The target is septation protein SpoVG from an unclassified Candidatus Omnitrophota bacterium: MDIEVSRMFKFDGDGPVKAMADIIIEGQFAVRGFKVVSGKKGLFVGAPARQGKDGKWYDSACAITDEAKQALTATVLKAYEEDGEN

The starting design is a 64-residue minibinder: SRRREKWRYVKRLARKIDPDLLEQFEQVIAEMSGSPDADVEGLSDEQFDNVMSTFLAYLEEEAS

Computed backbone of the complex, before any changes:
Amino acid sequence: MDIEVSRMFKFDGDGPVKAMADIIIEGQFAVRGFKVVSGKKGLFVGAPARQGKDGKWYDSACAITDEAKQALTATVLKAYEEDGEN
Amino acid sequence: SRRREKWRYVKRLARKIDPDLLEQFEQVIAEMSGSPDADVEGLSDEQFDNVMSTFLAYLEEEAS
């Protein structure tokens, strides 16, 4: 599954959310609002979500296989590090 | 407060351009503030300024 990052907006500072990213899947489908988040075990990728009436956040678009999740995470984090480190 | 007024302006602009972006902005604030309610008063001054500036940059690119 071909995933690419089309846009990235980085947050400066020490907050846990480091960036927002938009992706394109297979050159055909765009998903906006992925996040790069700093957790205790390092950076991870959060999916776009909607807030339910209970106040909790539920993913609106997410990887459903481990392979897709790993590919998405690797692609987004690589873009985050290359965009900010060049 | 000036924070709530600034956030209200950003929300209004995001809702006009793409309501799905507003949901994502609210999620970011909820994560940063540690509250599910996207409470901007829970952010430090540095966090608030950076987040608002970044949201506005996102919206300007979307509107162009």

The site is a set of target strands and neighbouring loops. Binder helices 2 and 3 cover a hydrophobic patch formed by the target's F9, F11, V17 and M20, bordered by its charged R7, D22, R32, K35 and R50. All structures here are computed, and each outcome comes from comparing predicted interfaces, with nothing measured.

Q: In which direction does D20->E/T54->S push predicted binding?

A: Nowhere much, so the starting design stays. Glutamate at position 20 of helix 2 keeps the salt bridge to target R50. In helix 3, the smaller serine still meets target F11 but loses F9, at no evident net cost.

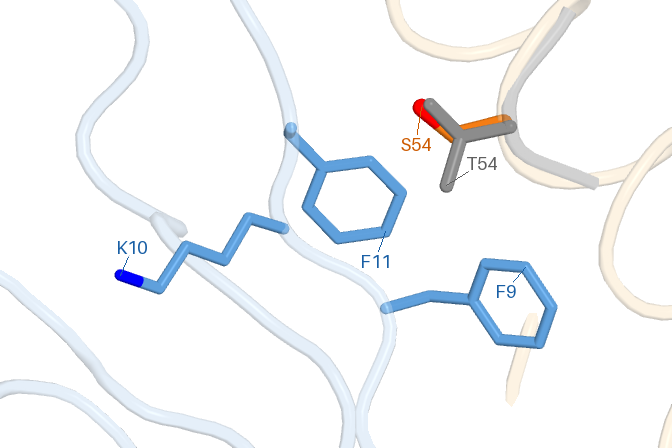
T54->S beside target F9, K10 and F11, with the old side chain gray, the new one orange and target residues blue. Dashes in these pictures mark polar contacts in a single prediction; the text counts only contacts that most of the models share.

Q: Is M32->Q estimated to strengthen, weaken or preserve binding?

A: Strengthen, by this estimate, and the variant becomes the best design so far. The methionine in helix 2 lay against target F11 and V17. Glutamine gives up F11, rests on G15 and V17, and hydrogen-bonds to the V17 backbone. An amide probably suits this loop because it can satisfy exposed backbone groups, which methionine does poorly.

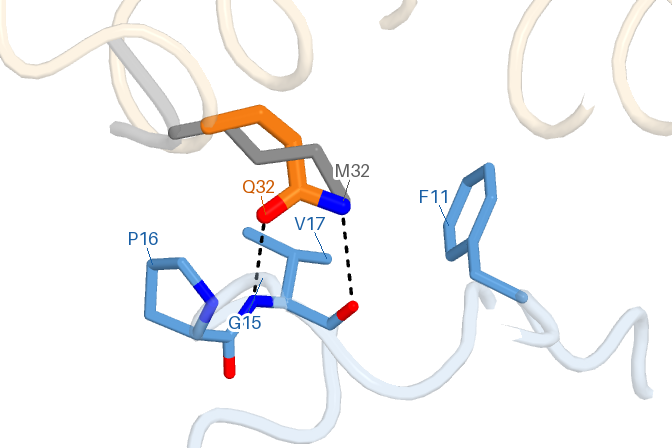
M32->Q beside target F11, G15, P16 and V17.

Q: Is T54->V/A57->R predicted to be a poorer binder than the best design so far?

A: No, a better one, and both mutations are kept. Valine retains threonine's contacts with target F9 and F11 while replacing a hydroxyl with a methyl, plausibly a better match for aromatic rings. The new arginine only grazes the target, and binder F55 gains contact with target M20. Neither mutation is tested alone.

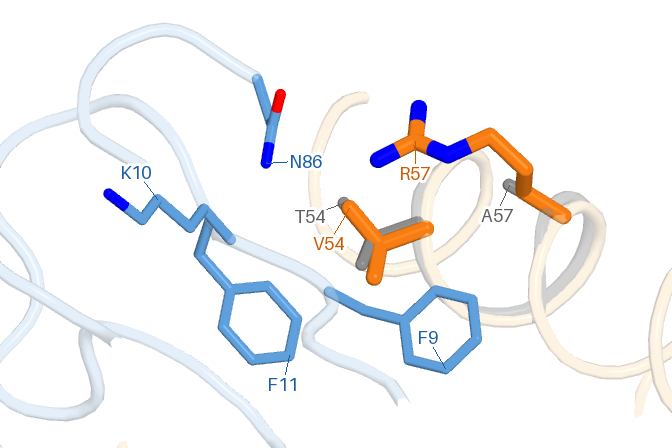
T54->V and A57->R with target F9, K10, F11 and N86.

Q: Quick check on D18->Y/Q24->Y: predicted gain, loss or wash?

A: A wash, and neither is kept. The binder's loop residue 18 trades its salt bridge with target R32 for a hydrogen bond. In helix 2, Y24 drops glutamine's hydrogen bonds to target K35 and A49, but reaches M20 and bonds to the backbone of A21 and F34. The gains and losses may cancel.

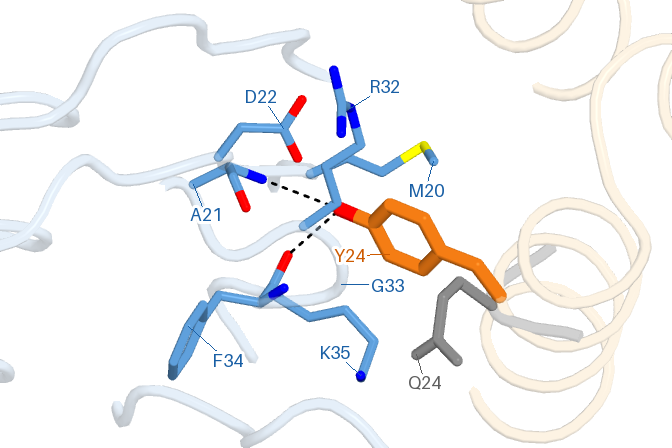
Q24->Y with target M20, A21, G33, F34 and K35.

Q: What happens to modelled binding when the binder carries Q32->I/Y58->L?

A: It deteriorates sharply, and the variant is dropped. The complex cannot be modelled reliably, so the new contacts are unknown. Isoleucine cannot make glutamine's hydrogen bond to target V17, nor leucine the one from binder Y58, in helix 3, to target D22. Either loss could matter.

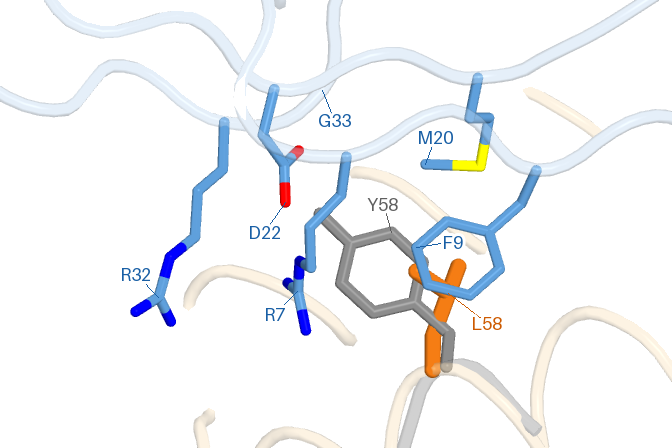
Y58->L with target R7, F9, M20, D22 and R32.

Q: Would D37->G/E61->V be a step backward in the predictions?

A: No, more like standing still, and it is set aside. Binder D37, in a loop, only brushed target Q51, so glycine has little to lose. Valine at 61 forfeits a salt bridge with target R7 but lies against both R7 and F9, which may compensate.

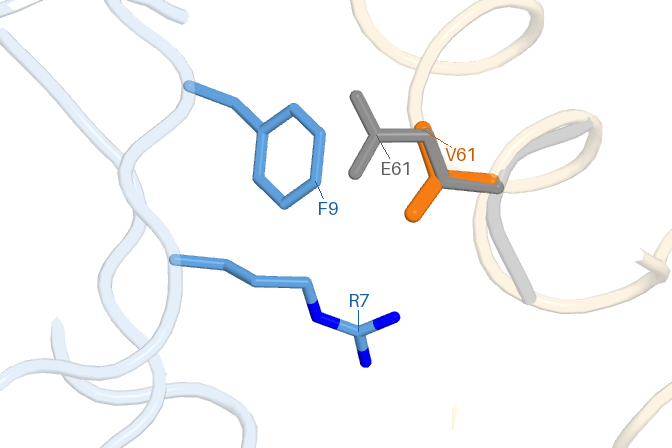
E61->V with target R7 and F9.

Q: Which way does E23->D/Y58->L move predicted binding?

A: Steeply downward, so it is discarded. The shorter D23 forms a salt bridge with target R50 but loses W57 and the hydrogen bond to the Q51 backbone. L58 still touches target F9 and M20, yet leaves D22 without its partner, and binder V54 slips off F9. Both variants containing Y58->L fare badly, which casts suspicion on it without isolating it.

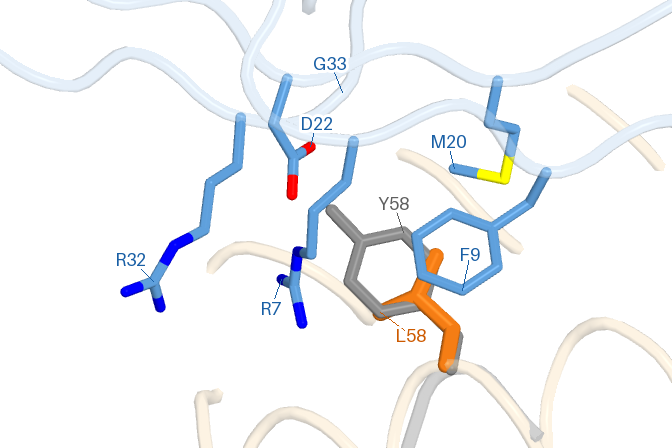
Y58->L near target F9, M20, D22, R32 and G33.

Q: What is the best estimate for Q32->N/N50->S: stronger, weaker or preserved binding?

A: Preserved, by this estimate, and neither is adopted. Asparagine loses target G15 but keeps the hydrogen bond to the V17 backbone. Serine, in helix 3, loses target F11 but keeps the bond to the D12 backbone. Shorter polar side chains seem adequate while those bonds survive.

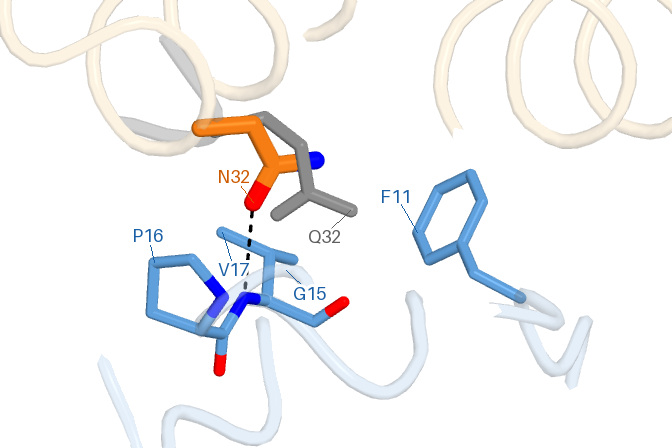
Q32->N beside target F11, G15, P16 and V17.

Q: Is R57->Y/E62->G expected to bind more poorly than the best design so far?

A: Yes, more poorly, and it is dropped. Tyrosine settles on target F9, which arginine only skimmed, but glycine removes E62's salt bridges to target R7 and R32. Binder Q27 and P36 also lose hydrogen bonds. Glycine's tendency to loosen helices may contribute, though the two mutations cannot be separated.

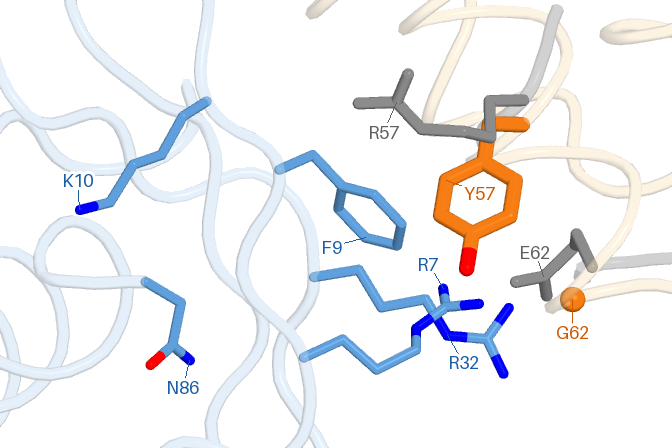
R57->Y and E62->G with target R7, F9, K10 and R32.

Q: Is D20->E/V54->P a computed gain, loss or wash?

A: A large loss, with no trustworthy model of the complex, and it is discarded. D20->E was tolerated in an earlier pairing, so proline is the likelier cause. Lacking a backbone amide hydrogen, it could distort helix 3 just where valine meets target F9 and F11.

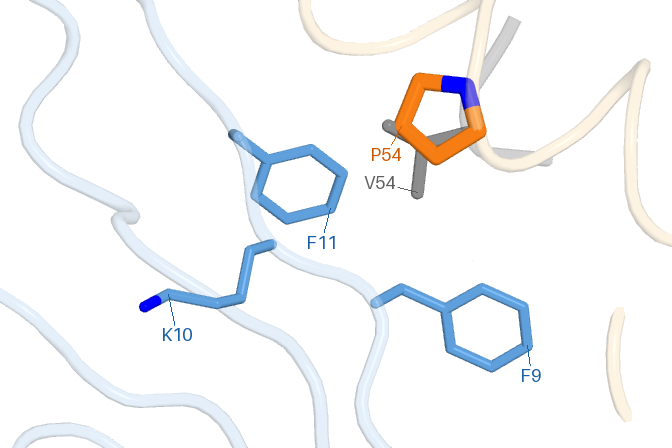
V54->P with target F9, K10 and F11.

Q: What becomes of predicted binding with E23->Q/Q27->D?

A: It stays roughly level, and neither is kept. Q23 loses target W57 but holds on to R50 and the Q51 backbone. D27, also in helix 2, turns a hydrogen bond with target K35 into a salt bridge. Any benefit may be offset as binder Q24 loses target P48 and A49.

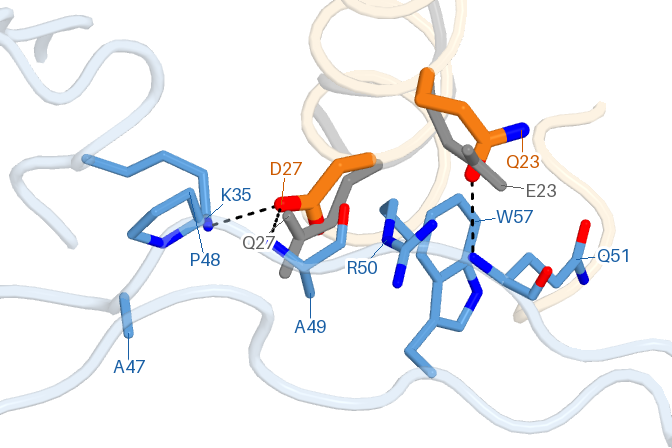
E23->Q and Q27->D with target K35, A49, R50, Q51 and W57.

Q: Would D20->N/E31->M set the binder back in the model?

A: No, it holds its place, and the best design so far stands. Asparagine gives up the salt bridge to target R50, while methionine in helix 2 adds target V37 to the existing V17 contact. Either that bridge matters little or the extra packing makes up for it.

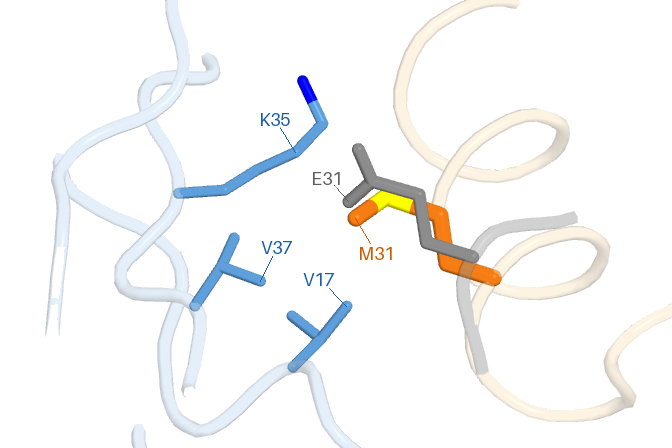
E31->M with target V17, K35 and V37.

Q: In which direction does L21->R/E31->I push predicted binding?

A: Strongly upward, and both are carried forward. Binder L21, in helix 2, had no lasting contact with the target. Arginine there forms a salt bridge with target D22 and lies against R32, despite their like charges. Isoleucine extends position 31 from target V17 alone to P16 and K35 as well. A new charge pair and broader nonpolar packing could both help, in unknown proportions.

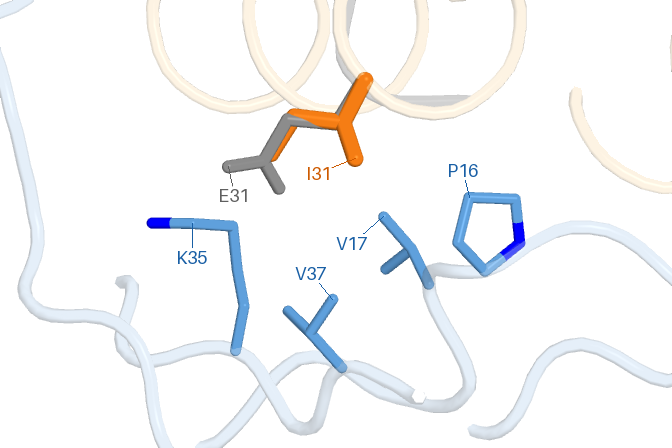
E31->I with target P16, V17, K35 and V37.

Q: Is Y58->M/E62->Q estimated to strengthen, weaken or preserve binding?

A: Strengthen, by this estimate, so both are kept. In the best design so far, tyrosine touches target R7 and F9 and hydrogen-bonds to R32. Methionine instead lies on F9 and M20. Glutamine surrenders the salt bridge to target R7, and binder E61 gains contact with F9. Leucine at 58 also touched F9 and M20, so those contacts alone do not explain the gain. Methionine's flexibility may help, or binder R21 may have made tyrosine dispensable by partnering target D22.

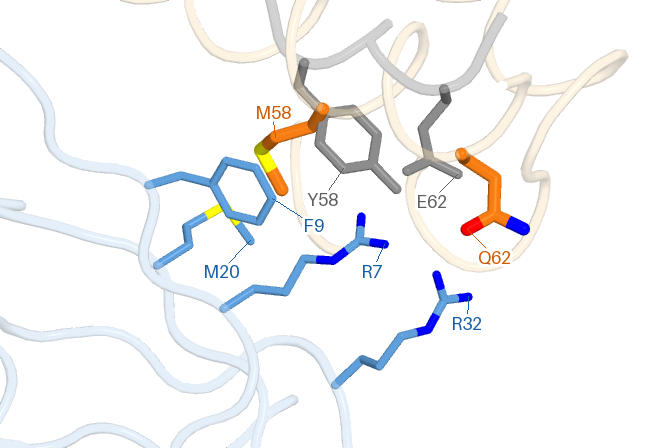
Y58->M and E62->Q with target R7, F9, M20 and R32.

Q: Does D18->Y make a poorer predicted binder than the best design so far?

A: Yes, a poorer one, and aspartate stays. Tyrosine touches and hydrogen-bonds to target R32 but cannot form the salt bridge. The same mutation was neutral alongside Q24->Y, so its partner may have masked a cost, or the negative charge may matter more now that binder R21 sits near target R32.

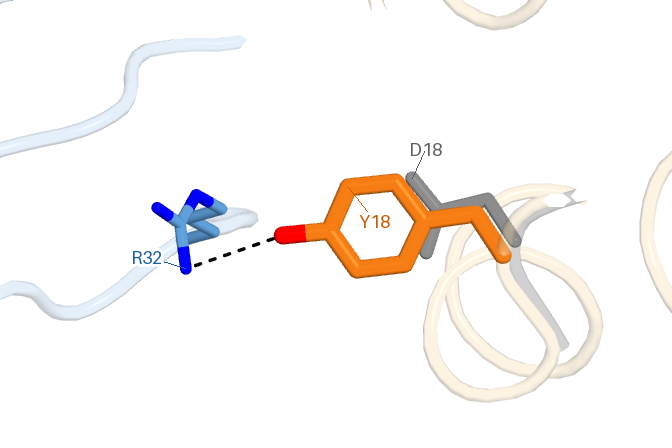
D18->Y beside target R32.

Q: Quick check on N50->S: gain, loss or wash in the model?

A: A wash, so asparagine remains. Serine loses contact with target F11 and one hydrogen bond to D12, but keeps the bond to the D12 backbone. As in its earlier pairing, that seems to be enough.

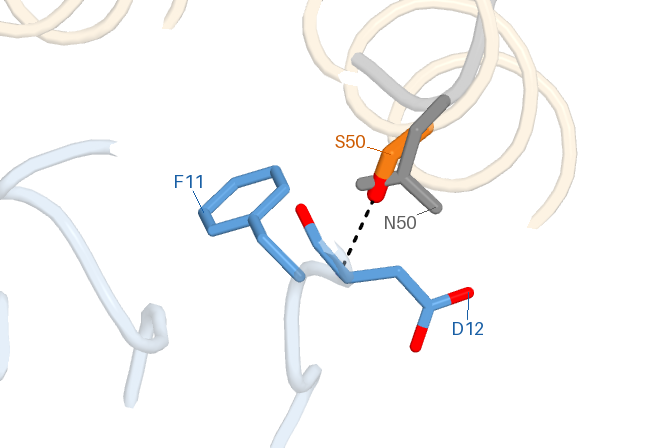
N50->S with target F11 and D12.

Q: What happens to computed binding with P36->N/V51->A?

A: It stays about level, and neither is adopted. The binder's loop residue 36 goes from faint contact to hydrogen bonds, through its backbone, with target Q51 and W57. Alanine in helix 3 largely loses valine's contact with target F11. One change may balance the other.

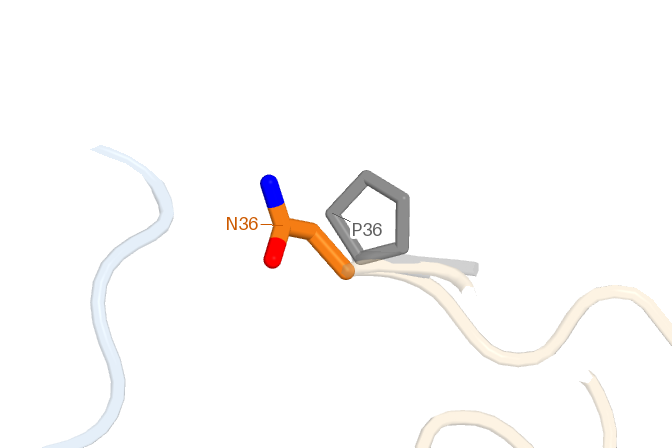
P36->N, with no target residue close enough to be drawn.

Q: Would E46->K be a predicted step backward?

A: No, more like standing still, and it is not kept. Neither side chain at this helix 3 position makes steady contact with the target, which probably explains why reversing the charge matters little. Binder N50 loses a hydrogen bond to target D12 without evident cost.

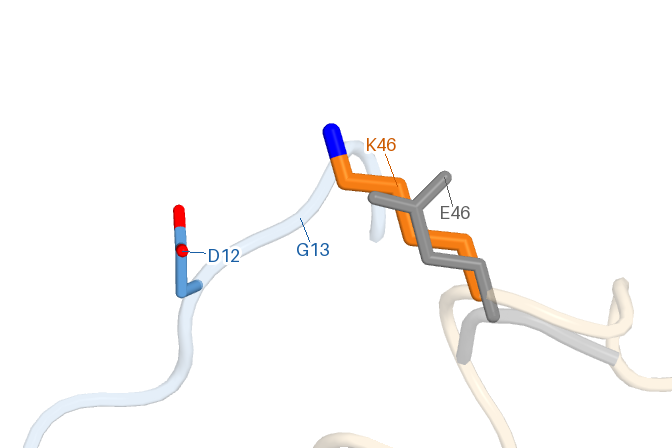
E46->K with target D12 and G13.

Q: Which way does R21->K/I31->L move modelled binding?

A: Far downward, so it is discarded. Lysine loses the salt bridge to target D22 and the packing on R32, yet remains near R32's positive charge. Leucine keeps target V17 and K35 but misses P16. Arginine's reach and isoleucine's branching may each matter, although this pair cannot show which matters more.

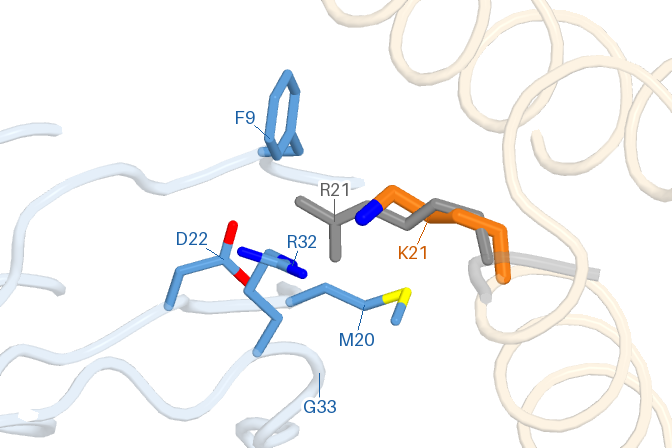
R21->K with target F9, M20, D22, R32 and G33.

The best design overall carries L21->R/E31->I/M32->Q/T54->V/A57->R/Y58->M/E62->Q and is predicted to bind far better than the start, with a confidently modelled interface: SRRREKWRYVKRLARKIDPDRLEQFEQVIAIQSGSPDADVEGLSDEQFDNVMSVFLRMLEEQAS

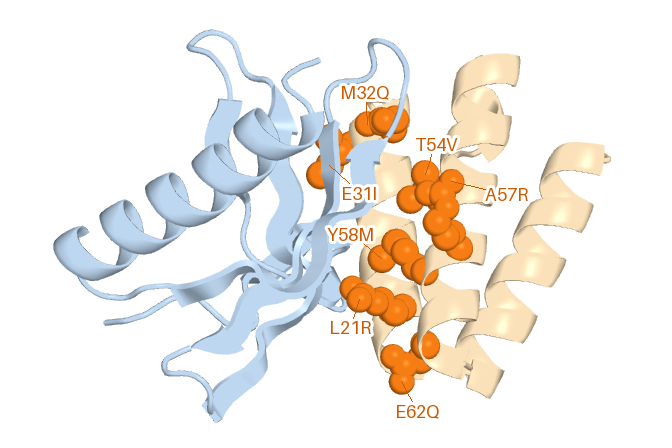
The final complex, with the target pale blue, the binder pale orange and side chains that differ from the start as orange spheres.

The predictions favor a nonpolar centre, with binder V28, V51, V54, F55 and M58 covering the target's F9, F11, V17 and M20. At the target's G15 to V17 loop, they favor isoleucine at binder position 31 and an amide at 32 that can bond to the backbone. Around the edge, they favor arginine at 21 for target D22, aspartate at 18 for target R32, and a small polar residue at 50 for the D12 backbone. Binder E23, Q24, Q27 and E61 complete the rim, and these tolerate the occasional substitution, as do positions 20, 37 and 46.

The predictions argue against tyrosine alone at 18. They also disfavor variants with proline at 54, leucine at 58, glycine at 62, or lysine at 21 together with leucine at 31, though each of these is seen only in a double mutant. For this target, matching a side chain's charge or hydrophobicity appears insufficient unless its length and shape fit too.